User: The target is a fimbrial biogenesis chaperone from Enterobacterales.

Target sequence: MASQLSFRREGNVLIAENPTPYWLTFSRLHVGASEMDKAQLRLMVPPKGQRQYRLPEGATGKVSWQLIDEDGWDTPFKHQNL

Starting nanobody, numbered sequentially along the chain: QVQLVESGGGSVQAGGSLRLSCAASGSDFGIDLMGWYRQAPGKQRELVAAIDSVGVTSYADFVKGRFTISRDNAKNTVYLQMNSLKPEDTAVYYCKAIILDDGPPIRLYQYWGQGTQVTVSS

Folding the sequences together gives this model.
């Protein structure tokens, strides 16, 4: 189910796309070595929707992430080529 | 300690309207997600609607445009306007709040209200 979360990049904007019926919370999100700012991670990805995150300049590489499950535990890291 | 106080429940005839309110107190920080769940006798508790800190909303499919969630950030209060009520909407309605804490790992705290009864008669 969490594996249906996908990403696309438009310039310095990373777009998370959530096809699930659940509000999704990242515990970690990064592109290559560029860790996403913690303040932005307070923005959940809404059900059947998307959320945009601003990347630091020069961010390159795969997107990697962990979610918080309903028990408060980090899910395994996943990654995707952008 | 965050406390959630619900109001606005009651009895109404089918086709009628009710407005639920839920006020959150005890937090110096904004609440990241507020929402409503309901539980009818013999059924599992189910999401009705939620709204995040920037006003993005979600609704369960059974709502079909009949309910509207809104929030007043200055009062830390969420509202559920319930229109065109049906007997199958009869349930205890619970307010829920989610607060995210900083850090890796980010921590998620959940708070629930005591519930308010909504009864819709035909």
């Amino acid at each position: 189910m969490a594996s249906q979360l996908s990403f696309r990049r438009e310039g310095n904007v990373l777009i998370a796309e959530n096809p699930t019926p659940y509000w999704l919370t990242f515990s970690r999100l990064h592109v290559g070595a560029s860790e996403m700012d913690k303040a932005q991670l307070r923005l959940m990805v809404p059900p059947k929707g998307q959320r945009q995150y601003r990347l630091p300049e020069g961010a390159t590489g795969k997107v990697s992430w962990q979610l918080i499950d309903e028990d408060g535990w980090d899910t395994p890291f996943k990654h995707q080529n952008l | 300690q965050v406390q959630l106080v619900e109001s606005g429940g009651g009895s109404v005839q089918a086709g009628g309207s009710l407005r639920l309110s839920c006020a959150a107190s005890g937090s110096d920080f904004g609440i990241d997600l507020m929402g409503w769940y309901r539980q009818a006798p013999g059924k599992q508790r189910e999401l009705v609607a939620a709204i995040d800190s920037v006003g993005v909303t979600s609704y369960a499919d059974f709502v079909k445009g009949r309910f509207t969630i809104s929030r007043d950030n200055a009062k830390n209060t969420v509202y559920l306007q319930m229109n065109s009520l049906k007997p199958e909407d009869t349930a205890v309605y619970y307010c829920k709040a989610i607060i995210l804490d900083d850090g890796p790992p980010i921590r998620l705290y959940q708070y629930w209200g005591q519930g308010t009864q909504v009864t819709v008669s035909s």

Model: Nothing here is measured in a lab: the structures are computed, and each effect is judged from the modelled interface.

User: The first step is L100E, in the binder's CDR3. Leu100 rests against the target's Thr25 and Arg42, and its backbone hydrogen-bonds to that arginine. What happens?

Model: The substitution is predicted to be severely damaging, so the starting design remains the parent. No reliable binding arrangement emerges. Despite the nearby arginine, this spot probably needs a nonpolar side chain, since burying a carboxylate is costly.

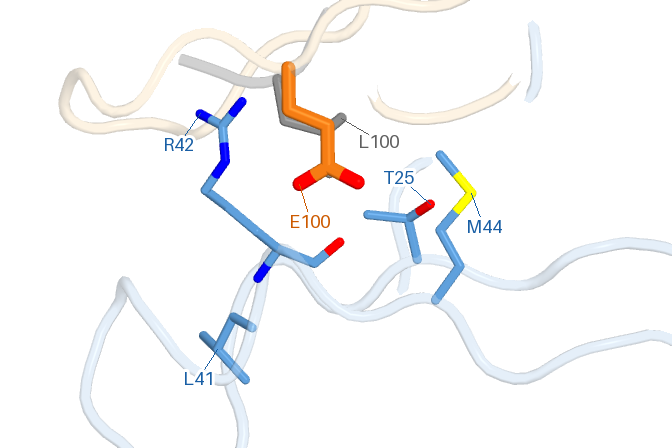
L100E beside the target's Thr25, Leu41, Arg42 and Met44, with the old side chain gray, the new one orange and target residues blue. Only one of the repeated predictions is pictured each time, with dashes for its possible hydrogen bonds; the text goes by what most predictions agree on, which may be fewer bonds.

User: What about P105K? Pro105, also in CDR3, has no consistent contact with the target.

Model: This is predicted to be advantageous and becomes the parent. Lys105 forms a salt bridge with the target's Asp74, while the binder's Asp102 and Ile106 gain packing against the target's Arg42 and Lys38, respectively. The long, positive side chain likely reaches a partner that proline cannot.

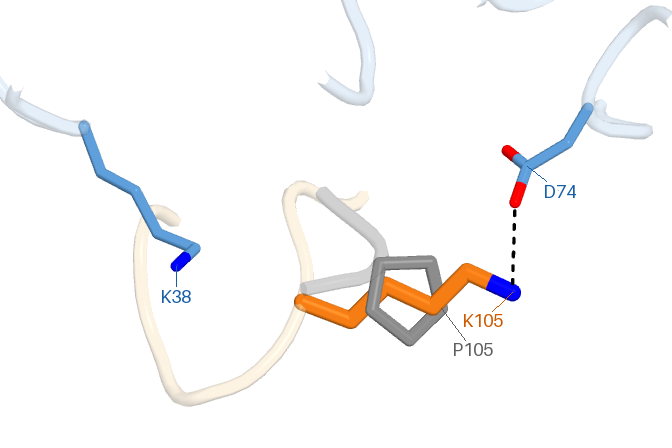
P105K with the target's Lys38 and Asp74.

User: And D102Q? In this parent, Asp102 lies against the target's Arg42.

Model: It is predicted to be tolerated, with essentially no change, and the parent stays. Gln102 also lies against Arg42, though the binder's Leu100 loses its backbone hydrogen bond to that residue. The negative charge seems dispensable in this setting.

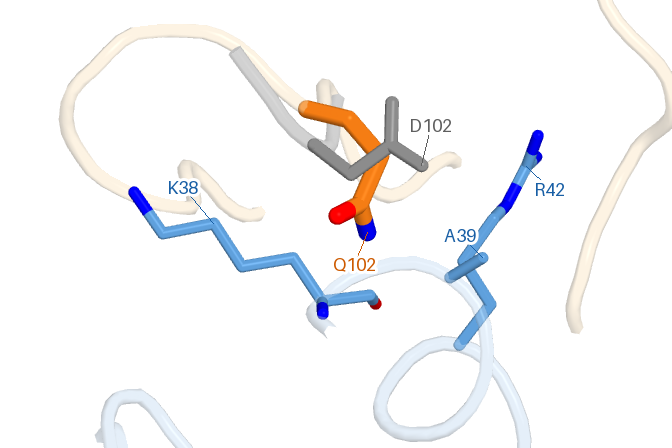
D102Q with the target's Lys38, Ala39 and Arg42.

User: How does P104D fare? Pro104 only grazes the target's Lys38.

Model: The prediction is advantageous, and Asp104 is carried forward. It merely brushes the target's Arg28 and Lys38, but the binder's Val54 now meets the target's Leu43, and Lys105 settles against Asp74. An acid may suit these basic surroundings, or losing proline may let the loop adjust.

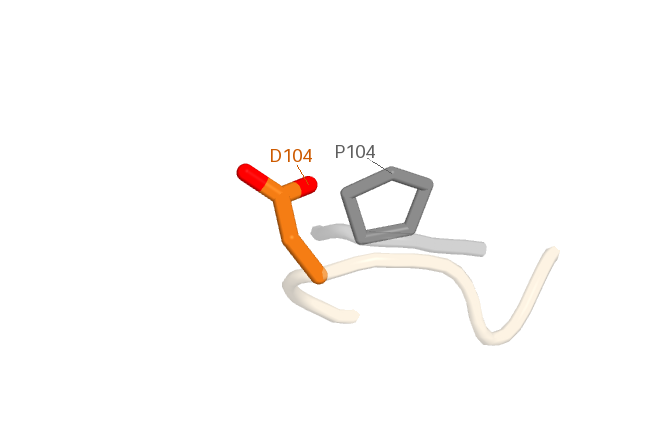
P104D, with no target residue close enough to be drawn.

User: Suppose D102Q is made on this parent, where Asp102 touches the target's Lys38 as well as Arg42.

Model: Here it is predicted to be damaging and is not kept. Gln102 retains that packing and hydrogen-bonds to the backbone of Lys38, and the binder's Gly103 gains a backbone hydrogen bond to the same lysine. These contacts do not explain the decline, but the effect evidently depends on the surrounding loop.

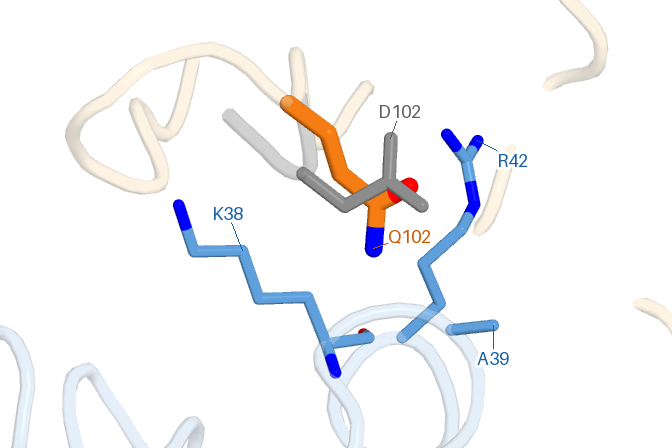
D102Q beside the target's Lys38, Ala39 and Arg42.

User: What does V56T do in CDR2? Val56 sits against the target's Trp23 and Pro46.

Model: Threonine is predicted to be tolerated, with no real gain, so valine stays. Thr56 touches the same residues, probably because its branched shape closely resembles valine's.

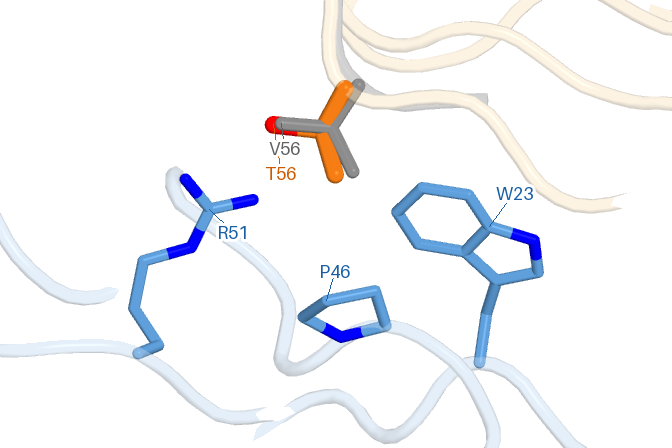
V56T with the target's Trp23, Pro46 and Arg51.

User: Next is I106F. Ile106 contacts the target's Phe26, Ser27, Lys38, Leu41 and Ile68, and makes a backbone-to-backbone hydrogen bond with Ser27.

Model: Predicted to be damaging, this leaves the parent unchanged. Phe106 keeps only Lys38 and Ile68, and the hydrogen bond disappears. The binder's Ile98 picks up the target's Met44, but Asp102 and Lys105 lose their packing. The ring is probably too bulky for the space between the target's strands and helix.

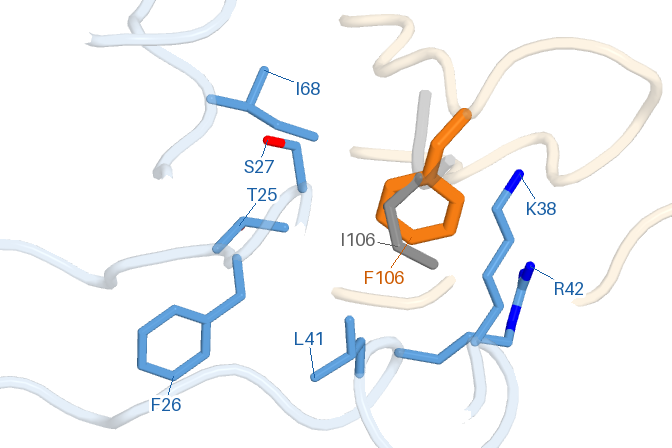
I106F among the target's Phe26, Ser27, Lys38, Leu41 and Ile68.

User: What of D52Y, in CDR2? Asp52 lies against the target's Trp23 and forms a salt bridge with its Arg51.

Model: The predicted effect is severely damaging, and Asp52 stays. The complex can no longer be placed with confidence. Tyrosine removes the charge that pairs with Arg51 and adds a ring where there is probably little room.

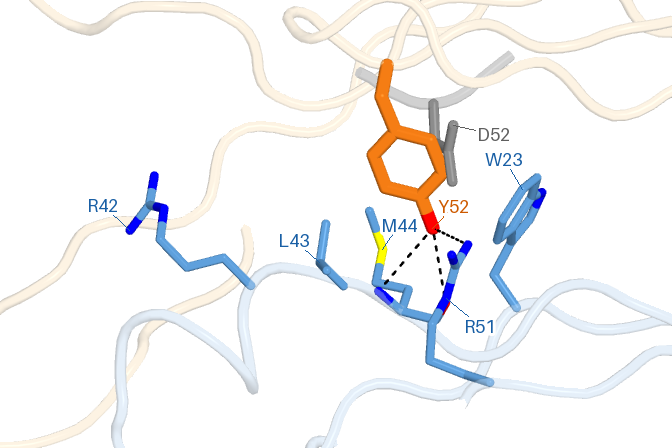
D52Y with the target's Trp23, Met44 and Arg51.

User: And its neighbor, with S53L? Ser53 makes only glancing contact with the target's Leu43.

Model: That is predicted to be damaging and is dropped. Leu53 finds no steady partner, while the binder's Val54 loses the target's Leu43 and Lys105 loses its packing against Asp74. The larger side chain may disturb how CDR2 sits.

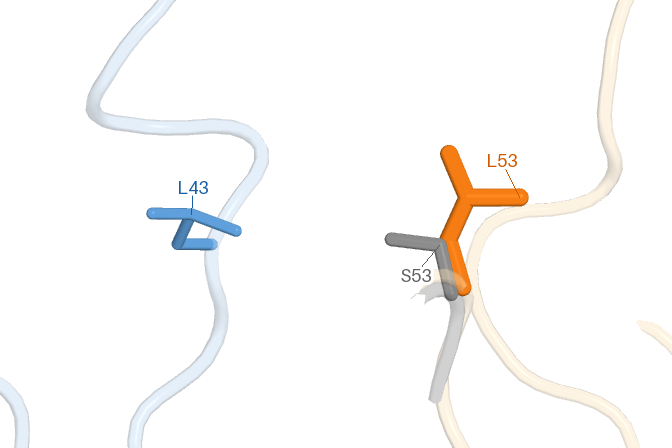
S53L near the target's Leu43.

User: What happens with D101E/D102Q? In CDR3, Asp101 has no stable target contact, and Asp102 rests against the target's Lys38 and Arg42.

Model: Together they are predicted to be advantageous, and both enter the parent. Glu101 still has no steady partner, while Gln102 lies along the target's helix at Lys38, Ala39 and Arg42. Elsewhere, the binder's Gly30 gains a backbone hydrogen bond to Arg42, Asp104 forms a salt bridge with the target's Arg28, and Lys105 meets its Ser27. D102Q alone was damaging on the same parent, so Glu101 appears to matter, perhaps through loop shape, although its effect alone is unknown.

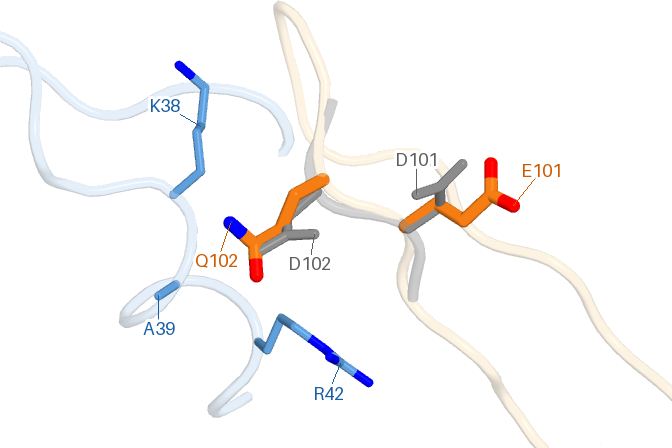
D101E/D102Q with the target's Lys38, Ala39 and Arg42.

User: How about L33V, in CDR1? Leu33 nestles against the target's Trp23 and Met44.

Model: It is predicted to be severely damaging, so leucine remains. Val33 touches the same residues, and the binder's Ile98 also reaches Met44. However, Ser58 loses its hydrogen bond to the target's Trp23, Val54 loses Leu43, and Gln102 loses Lys38. The shorter side chain may shift how the whole nanobody sits.

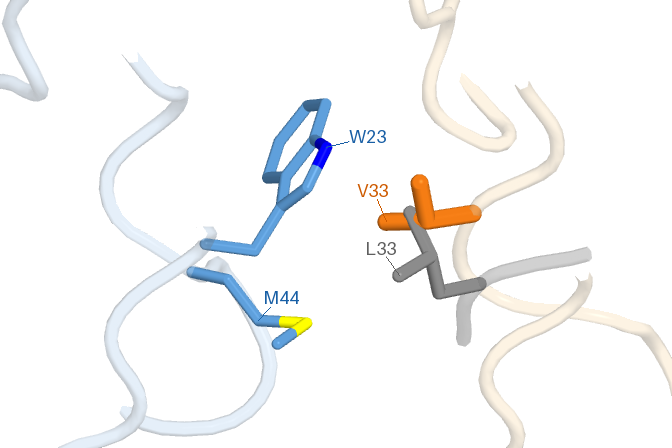
L33V with the target's Trp23 and Met44.

User: What about D52E? Asp52 still touches the target's Trp23 and pairs with its Arg51.

Model: Severely damaging is the prediction, and the parent stands. Glu52 preserves those contacts and adds a hydrogen bond to the backbone of the target's Met44. Yet the binder's Gly30 loses its bond to Arg42, Asp104 its salt bridge with Arg28, and Ile106 its packing against Ser27. Taken with tyrosine, this suggests that aspartate's short length matters and charge alone is not enough.

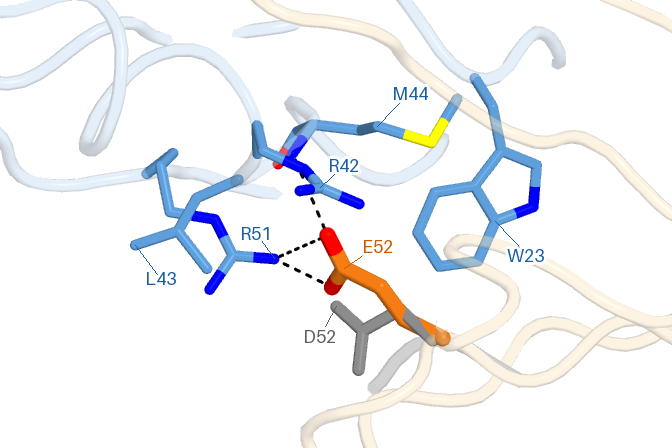
D52E with the target's Trp23, Met44 and Arg51.

User: Consider I106V. Ile106 now contacts the target's Ser27, Lys38 and Leu41, with the backbone hydrogen bond to Ser27.

Model: Valine is predicted to be damaging and is not adopted. It keeps the hydrogen bond and the packing against Ser27 and Leu41, but trades Lys38 for the target's Ile68. With phenylalanine also unfavorable, the site seems sized for isoleucine.

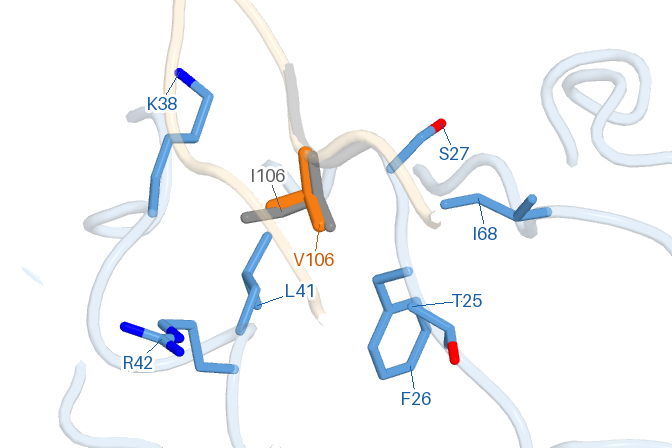
I106V among the target's Ser27, Lys38, Leu41 and Ile68.

User: And V56A/I106L? Val56 lies against the target's Trp23 and Pro46, and Ile106 against its Ser27, Lys38 and Leu41.

Model: The pair is predicted to be severely damaging, and neither is kept. Ala56 only skims the target's Trp23, Pro46 and Arg51. Leu106 touches Leu41 and Arg42 but loses Ser27 and its hydrogen bond. The binder's Gly30 and Gln102 also let go of Arg42, despite new contacts from Ile98 and Gln110. Lost bulk at 56, altered branching at 106, or both could be responsible.

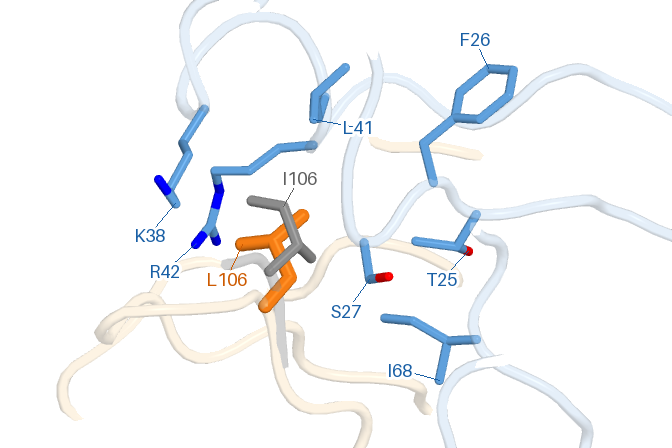
I106L, from V56A/I106L, with the target's Ser27, Lys38, Leu41 and Arg42.

User: What does V56Y do to the contact between Val56 and the target's Trp23 and Pro46?

Model: It is predicted to be tolerated, performing about like the parent, which stays. Tyr56 rests against the same residues. Since threonine and tyrosine both fit, this position probably has room to spare.

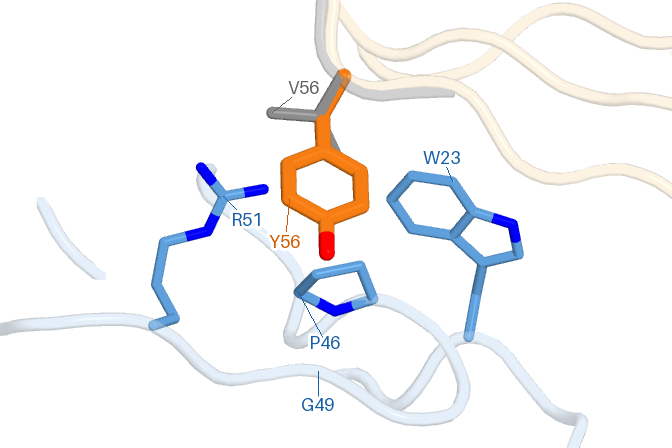
V56Y with the target's Trp23, Pro46 and Arg51.

User: Next, K105D. Lys105 touches the target's Ser27, Arg28 and Asp74, forming a salt bridge with Asp74 while lying close to the like charge of Arg28.

Model: The reversal is predicted to be severely damaging, so lysine stays. Asp105 pairs with Arg28, but the link to Asp74 is gone. The binder's Asp104 loses its own bridge to Arg28, and Ile106 loses its backbone bond to Ser27. The adjacent acids may compete for the arginine and pull the loop out of place.

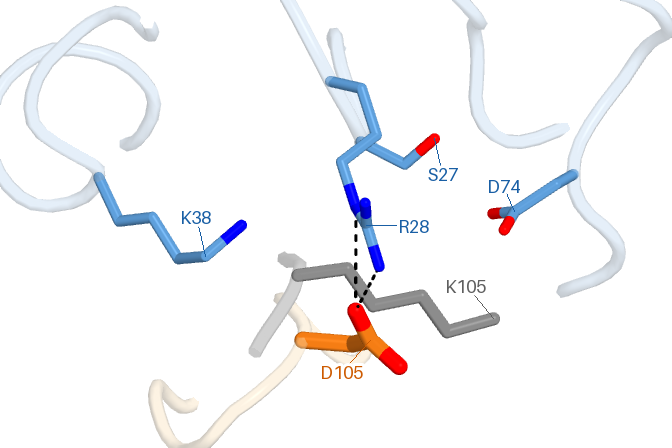
K105D with the target's Ser27, Arg28, Lys38 and Asp74.

User: How does D32G/I106V fare? Asp32, in CDR1, forms a salt bridge with the target's Arg42, and Ile106 contacts its Ser27, Lys38 and Leu41.

Model: This combination is predicted to be severely damaging and is discarded. Gly32 has no lasting contact, and Val106 touches the target's Ser27, Lys38, Leu41 and Ile68 without the backbone hydrogen bond. The binder's Gly30 and Gln102 lose Arg42, and Asp104 loses its bridge to Arg28. I106V alone was less harmful, so removing Asp32 likely adds to the damage by leaving Arg42 poorly anchored.

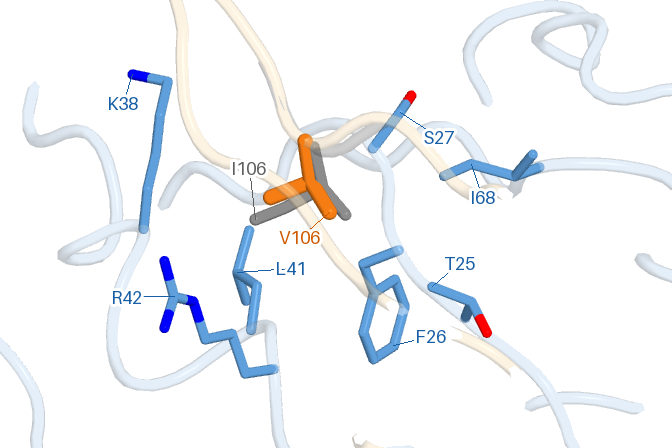
I106V, from D32G/I106V, with the target's Ser27, Lys38, Leu41 and Ile68.

User: What about S58G/G103A? Ser58, in CDR2, hydrogen-bonds to the target's Trp23 and touches both it and Pro47. Gly103, in CDR3, just brushes the target's Lys38.

Model: These are predicted to be damaging together, and the parent is retained. Gly58 only grazes Trp23 and Pro47, the binder's Val56 loses Trp23, and Ala103 still just brushes Lys38. A looser hold on the tryptophan is plausible, but alanine might also constrain CDR3, and the effects cannot be separated.

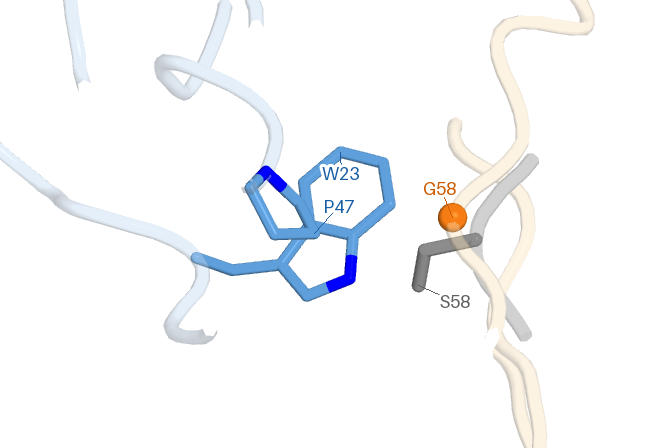
S58G, from S58G/G103A, with the target's Trp23 and Pro47.

User: Which design is best overall, and what does this target want from a binder?

Model: The best carries D101E/D102Q/P104D/P105K. It is predicted to be far better than the start, with a confidently modelled interface.

Final sequence: QVQLVESGGGSVQAGGSLRLSCAASGSDFGIDLMGWYRQAPGKQRELVAAIDSVGVTSYADFVKGRFTISRDNAKNTVYLQMNSLKPEDTAVYYCKAIILEQGDKIRLYQYWGQGTQVTVSS

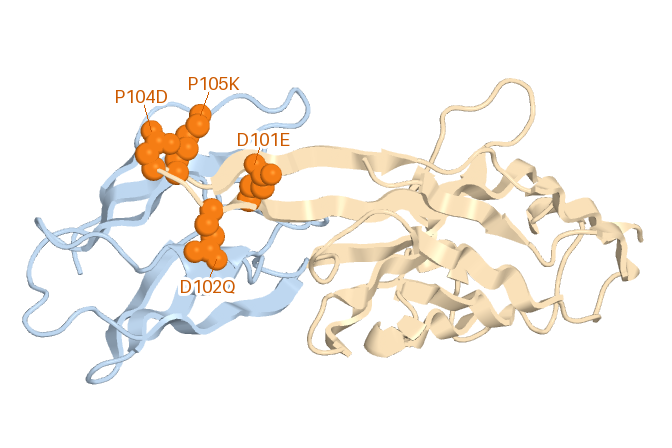
The whole final complex, with the target pale blue, the binder pale orange and side chains that differ from the start as orange spheres.

The predictions favor a close fit around the target's Trp23. On the binder, that means leucine at 33, which also meets Met44, and a short acid at 52 to pair with Arg51. Ala50 and the hydrogen-bonding Ser58 line the same patch, while position 56 accepts valine, threonine or tyrosine.

Around the target's Arg42, they favor the binder's nonpolar Leu100, acidic Asp32 and the backbone bond from Gly30, with Gln102 along the helix when Glu101 accompanies it. Further along CDR3, they favor an acid at 104 for the target's Arg28, lysine at 105 for its Asp74, and isoleucine at 106 to fit against Leu41 while bonding to the backbone of Ser27.

The modelled outcomes argue against an acid at 100 or 105, larger side chains at 52 or 53, a shorter one at 33, and a change of size at 106. Even conservative substitutions that keep their local contacts can cost others across the interface.